User: The target is Doc, the toxin of a type II toxin-antitoxin system from Maricaulaceae: MSEDIRLLPLPAILDAYQREMDVTGGARGLRDEGALKSAISRAENKLAYADPPPEIFDLAASIGFGIAKNHPFVDGNKRMTFIASYMMLRINGWYLDATERDATHTMLALADGSLDEAGFLTWLKQWSYRL

The starting design is a 69-residue minibinder: QKYKFGENEEDLDRLFFSAMGYLYQFAGSSEAEIYKRAEKFIKENGLSPKQAKLVRAAALAHLTLERLA

Backbone model:
């Protein structure tokens, strides 16, 4: 088992979504539950089957990019891209130390397609630190 | 009374989410106020340098999420 890596379960993501929408607002709901499950399954499959085994950053990039690309929520997809990526890092002992402006720009670039998954992975590696 | 946290992974997770919950009380405040509140939380809880980094990360998360809303 590579590094005892923990994955975000669907209920944790949905719980975080509800809390975030309570705080910062917007239209609520899942536009496409299958799209969210697909983004989660992609990270699960990487952890289970990838060779070489993934690093934590690969999984964080995968779930975040998957949400940005698949647009599973009615509103809040940019926020959930950030939250899911950040939570994946956090539950595995890492934290993100970037400026809020840079993090915002990065999420907007994922959303508009100007940043791909590889670019997002590079950014996560550059600005994530072990606690 | 100071709030005490350990440094194992579970306690660090609790600290992060406690800091997020604390900062939600100040939603809509300026960036300067959010960082000021994070520093106050660090000081009042007597947090270690490692724990303090985590609380500042919570402030980053709070502000990023507000910018994205």

Where does it sit on Doc?

Advisor: Its third helix lies along a mixed surface that includes Doc's nonpolar Phe82, Ile83 and Met107 and charged Arg79 and Glu100. Its first helix meets Doc's Val23, Tyr86 and Arg90, and its second reaches Glu100. All structures and binding outcomes here are predictions, with no measurements behind them.

User: Take the best design so far as the parent sequence for each candidate. Does mutating leucine 12 to alanine reduce the binder's affinity for Doc?

Advisor: Yes, predicted affinity decreases. Leu12, in the binder's first helix, only grazes Doc's Arg90 and Leu131, yet with alanine no reliable binding arrangement emerges. Such light contacts do not explain the loss. The parent keeps leucine.

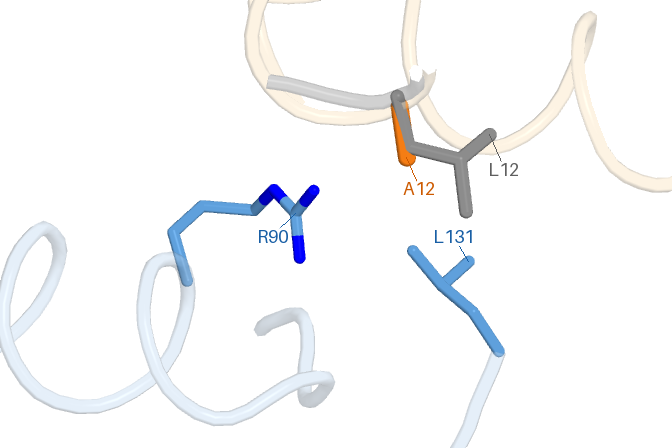
Leucine 12 to alanine, overlaid on the parent's pose near Doc's Arg90 and Leu131, with the old side chain gray, the new one orange and target residues blue. Dashes in these pictures mark polar contacts in a single prediction; only those that persist from model to model count as bonds in the text.

User: Is the alanine 61 to leucine candidate worse at binding than the parent sequence?

Advisor: No, they are predicted to be comparable. Ala61, in the binder's third helix, rests against Doc's Phe82, and leucine reaches Tyr86 as well. The binder's Leu12 gains a backbone hydrogen bond to Doc's Arg90, while its Leu65 loses contact with Phe82. These changes may cancel, and alanine stays.

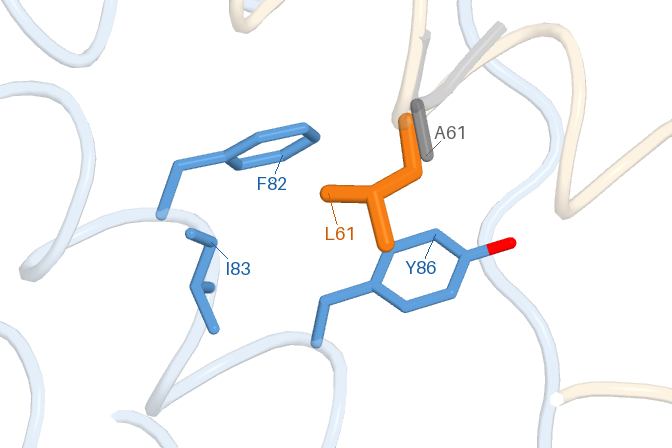
Alanine 61 to leucine, with Doc's Phe82, Ile83 and Tyr86.

User: If the aspartate 13 to asparagine candidate were made, would it lose grip on Doc?

Advisor: No, its grip is expected to tighten. In the binder's first helix, a salt bridge to Doc's Arg90 becomes a hydrogen bond from a neutral amide of similar size. The binder's Ala61 also gains contact with Doc's Tyr86, so better seating may outweigh the lost charge pair. This candidate becomes the parent sequence.

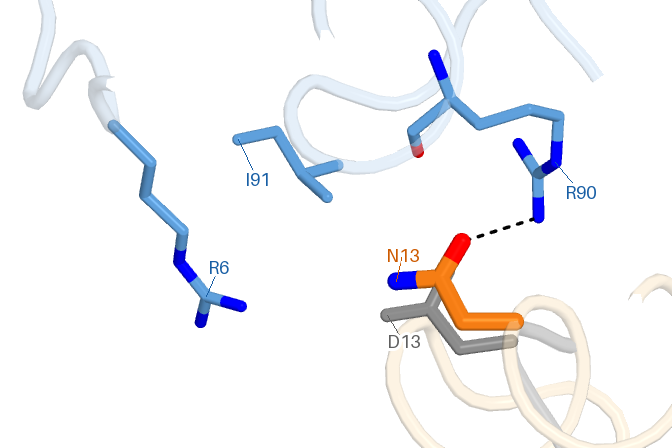
Aspartate 13 to asparagine, with Doc's Arg6, Arg90 and Ile91.

User: Does tyrosine 24 to leucine make this a weaker binder?

Advisor: Yes, weaker in the predictions. Tyr24, in the binder's first helix, touches Doc's Val23 and hydrogen-bonds to Glu20. Leucine keeps the Val23 contact but has no hydroxyl for that bond, a likely cost. The binder's Leu68 also loses touch with Doc's Leu108. Tyrosine stays.

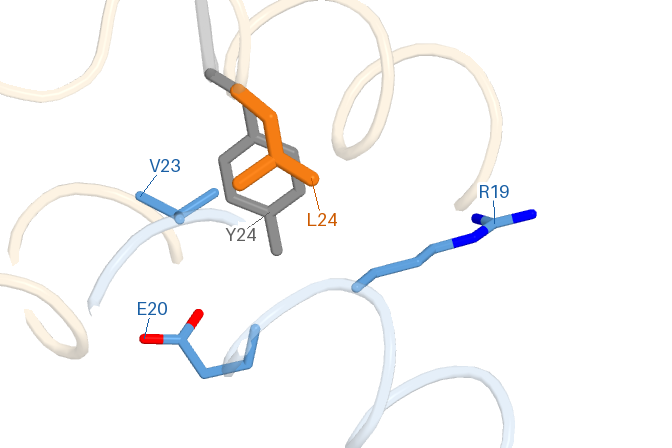
Tyrosine 24 to leucine, with Doc's Arg19, Glu20 and Val23.

User: Does leucine 68 to aspartate reduce affinity?

Advisor: Yes, computed affinity falls sharply. Near the end of the binder's third helix, Leu68 nestles among Doc's Lys78, Arg79, Thr104, Met107 and Leu108. With aspartate, the binder cannot be placed with confidence. Despite the positive residues nearby, this pocket probably needs nonpolar surface and penalizes a buried charge. The mutation is dropped.

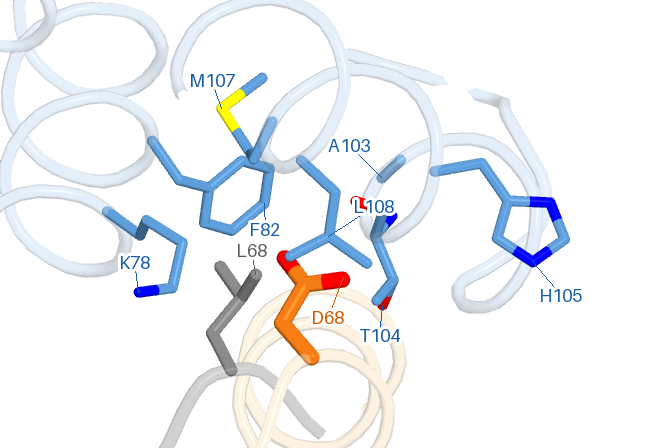
Leucine 68 to aspartate, overlaid on the parent's pose near Doc's Lys78, Thr104, Met107 and Leu108.

User: Is the leucine 68 to tyrosine candidate worse at binding than the parent sequence?

Advisor: Yes, it is predicted to be far worse. Leucine's fit against Doc gives way to an uncertain placement. Tyrosine offers plenty of nonpolar surface, but its rigid ring and polar tip may not suit the space. Leucine stays.

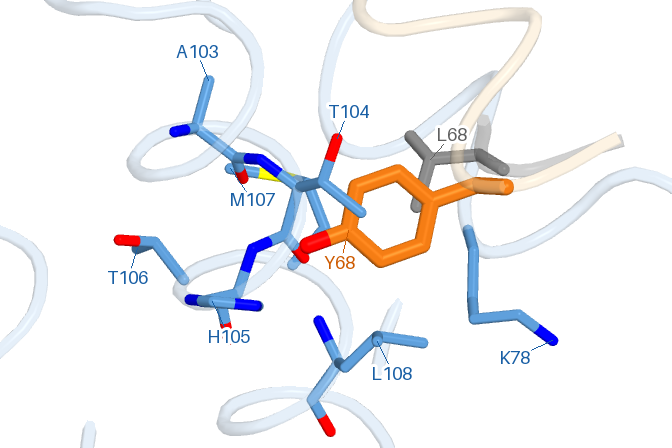
Leucine 68 to tyrosine, overlaid on the parent's pose near Doc's Lys78, Thr104, Met107 and Leu108.

User: If the leucine 54 to phenylalanine candidate were made, would it lose grip?

Advisor: Yes, its modelled grip loosens greatly. Leu54, in the binder's third helix, lies against Doc's Arg90 and Leu131, and phenylalanine yields no dependable complex. Both side chains are hydrophobic, so size or shape is the likelier problem. The parent is unchanged.

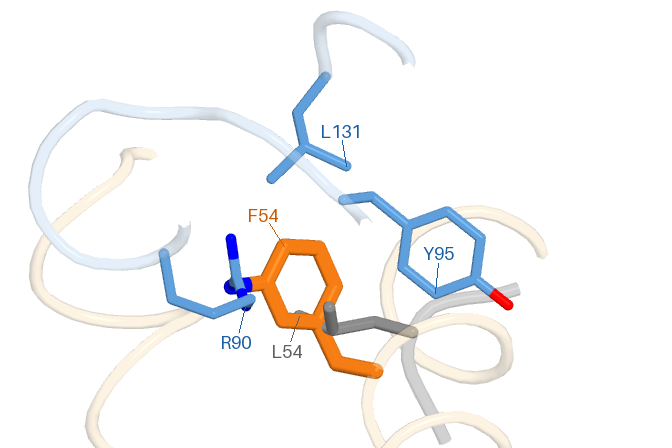
Leucine 54 to phenylalanine, with Doc's Arg90, Tyr95 and Leu131.

User: Does leucine 65 to tyrosine make the binder weaker?

Advisor: Yes, much weaker by prediction. Leu65, in the binder's third helix, tucks among Doc's Glu20, Arg79, Phe82 and Ile83. The tyrosine candidate has no convincing position on Doc, perhaps because the ring crowds those neighbors. Leucine is retained.

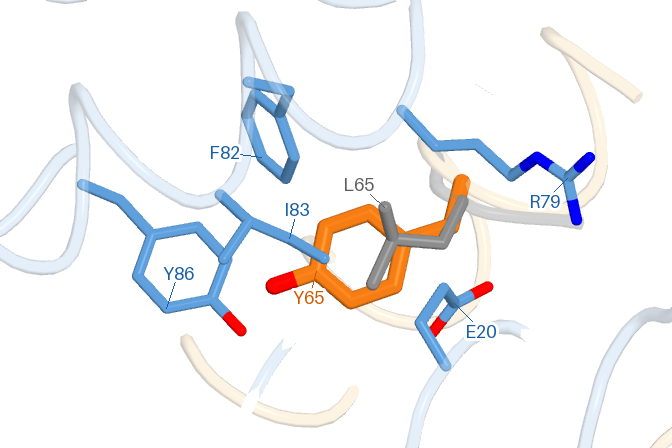
Leucine 65 to tyrosine, overlaid on the parent's pose near Doc's Glu20, Arg79, Phe82 and Ile83.

User: Does glutamate 31 to phenylalanine reduce affinity for Doc?

Advisor: Yes, predicted affinity drops. Glu31, in the binder's second helix, sits near Doc's Glu100, another negative charge. Phenylalanine removes that apparent repulsion and leans on Glu100, so the contacts do not readily explain the result. A nonpolar ring may simply be a poor partner for a carboxylate. Glutamate stays.

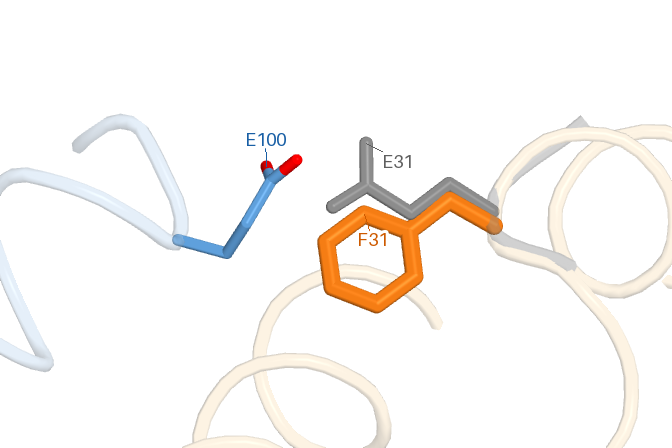
Glutamate 31 to phenylalanine, with Doc's Glu100.

User: Is the leucine 65 to tryptophan candidate worse at binding than the parent sequence?

Advisor: Yes, far worse as computed. Where leucine fits beside Doc's Phe82 and Ile83, tryptophan leaves the binding arrangement unresolved. It is even larger than tyrosine, which is consistent with limited room here. It is not carried forward.

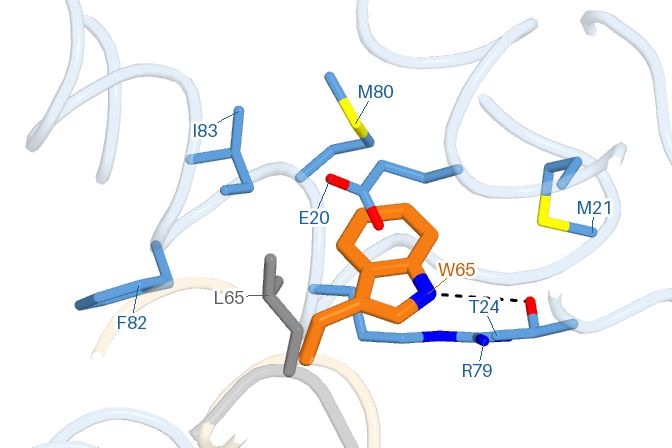
Leucine 65 to tryptophan, with Doc's Glu20, Thr24, Arg79, Phe82 and Ile83.

User: Would the threonine 64 to tryptophan candidate lose grip if it were made?

Advisor: Yes, its grip is expected to loosen severely. Thr64, in the binder's third helix, sits against Doc's Phe82 and Ala103. Tryptophan gives no trustworthy placement, plausibly because its bulk holds the helix away from Doc. Threonine stays.

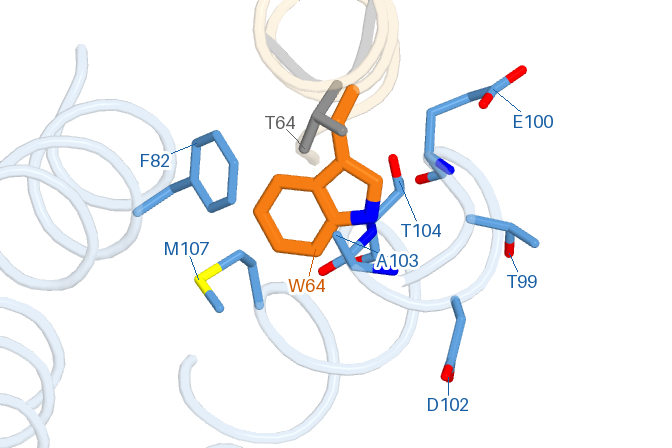
Threonine 64 to tryptophan, overlaid on the parent's pose near Doc's Phe82, Glu100 and Ala103.

User: Does tyrosine 35 to arginine make this a weaker binder?

Advisor: No, it is predicted to be a much stronger one. Tyr35, in the binder's second helix, hydrogen-bonds to Doc's Glu100. Arginine forms a salt bridge there instead, and the complementary charge probably drives the gain. The binder's Thr64 also picks up Glu100, while its Leu60 loses close contact with Doc's Ala98, Thr99 and Glu100. Arg35 joins Asn13 in the parent sequence.

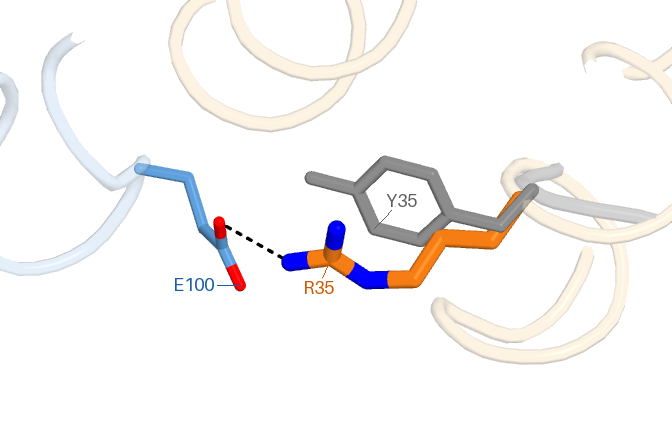
Tyrosine 35 to arginine, with Doc's Glu100.

User: Does methionine 20 to leucine reduce affinity?

Advisor: Yes, modelled affinity falls steeply. Neither side chain at this position in the binder's first helix contacts Doc consistently. The binder's Leu60 regains Doc's Ala98 and Thr99, and its Thr64 loses Glu100. The cause is unclear, though methionine may help set how the binder's helices fit together. It stays in the parent.

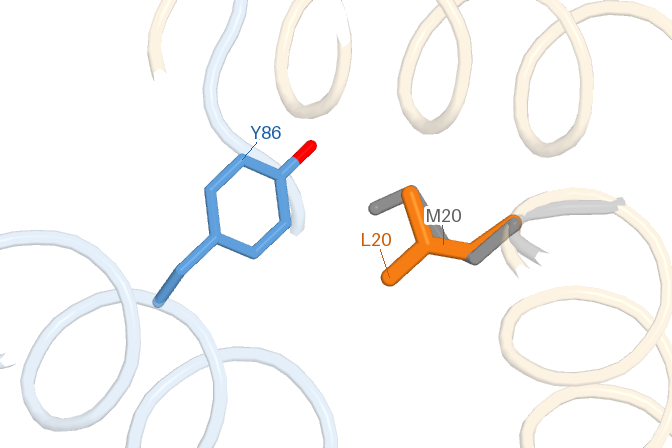
Methionine 20 to leucine, with Doc's Tyr86.

User: Is the leucine 60 to lysine candidate worse at binding than the parent sequence?

Advisor: No, it is predicted to be better. In the parent's third helix, Leu60 now only brushes Doc's Asp97, Ala98 and Glu100. Lysine lies along Asp97 and forms a salt bridge with it, and the binder's Ala57 gains contact there too. A long, positive side chain appears to suit this acidic loop. Lys60 is carried forward.

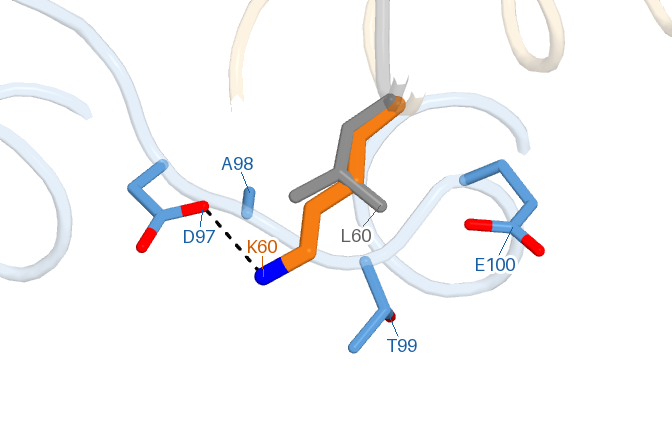
Leucine 60 to lysine, with Doc's Asp97, Ala98, Thr99 and Glu100.

User: If the leucine 68 to glutamine candidate were made, would it lose grip?

Advisor: Yes, its predicted grip is far looser. The parent's Leu68 contacts Doc's Lys78, Arg79, Thr104 and Met107, whereas glutamine gives no well-defined complex. Glutamine is uncharged and fairly close to leucine in size, which suggests that polarity alone is costly here. Leucine stays.

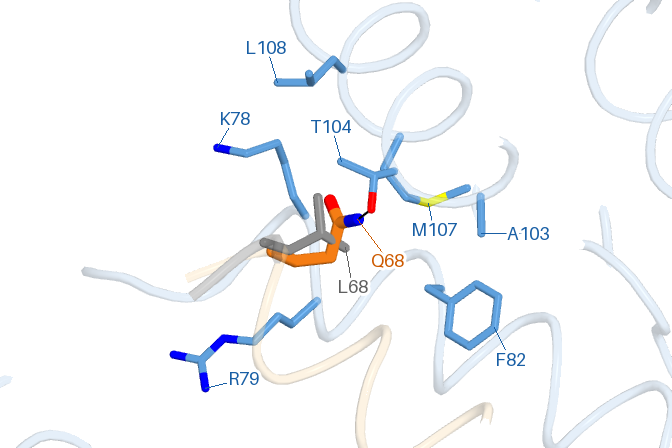
Leucine 68 to glutamine, with Doc's Lys78, Arg79, Thr104 and Met107.

User: Does leucine 65 to histidine make the binder weaker?

Advisor: Yes, computed binding is much weaker. Leucine's seat among Doc's Glu20, Arg79, Phe82 and Ile83 gives way to an unreliable placement. Histidine is smaller than tyrosine or tryptophan, so bulk may be only part of the problem: all three are flat rings bearing a polar group. The parent keeps leucine.

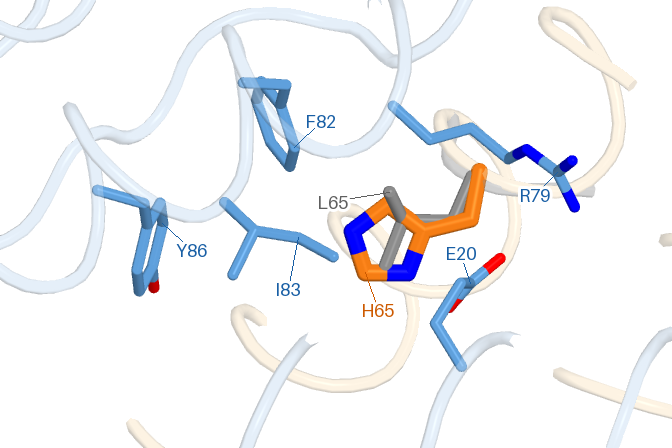
Leucine 65 to histidine, with Doc's Glu20, Arg79, Phe82 and Ile83.

User: Which design comes out best overall?

Advisor: The one combining aspartate 13 to asparagine, tyrosine 35 to arginine and leucine 60 to lysine. It is predicted to bind far better than the starting design, with a confidently modelled interface.

Its sequence is: QKYKFGENEEDLNRLFFSAMGYLYQFAGSSEAEIRKRAEKFIKENGLSPKQAKLVRAAAKAHLTLERLA

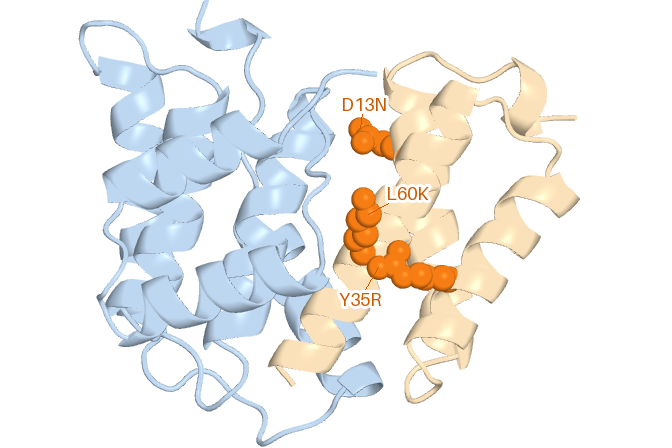
The final complex, with Doc pale blue, the binder pale orange and the side chains that differ from the start as orange spheres.

User: What does Doc want from a binder?

Advisor: The predictions favor a closely fitting third helix. On the binder, that means Leu65 against Doc's Phe82 and Ile83, Leu68 against Doc's Thr104 and Met107, Leu54 beside Doc's Arg90 and Leu131, and a compact residue such as threonine at 64. Position 61 accepts alanine or leucine.

Around that core, they favor positive side chains facing Doc's acidic patch, with the binder's Arg35 and Lys60 pairing with Doc's Glu100 and Asp97, respectively. From the first helix, they favor neutral hydrogen-bonding groups: Asn13 for Doc's Arg90 and Tyr24 for Doc's Glu20.

They argue against aromatic rings at binder positions 31, 54, 64, 65 and 68, and against polar or acidic replacements for Leu68. They also favor keeping the binder's Leu12 and Met20, since a residue with little target contact is not necessarily free to change.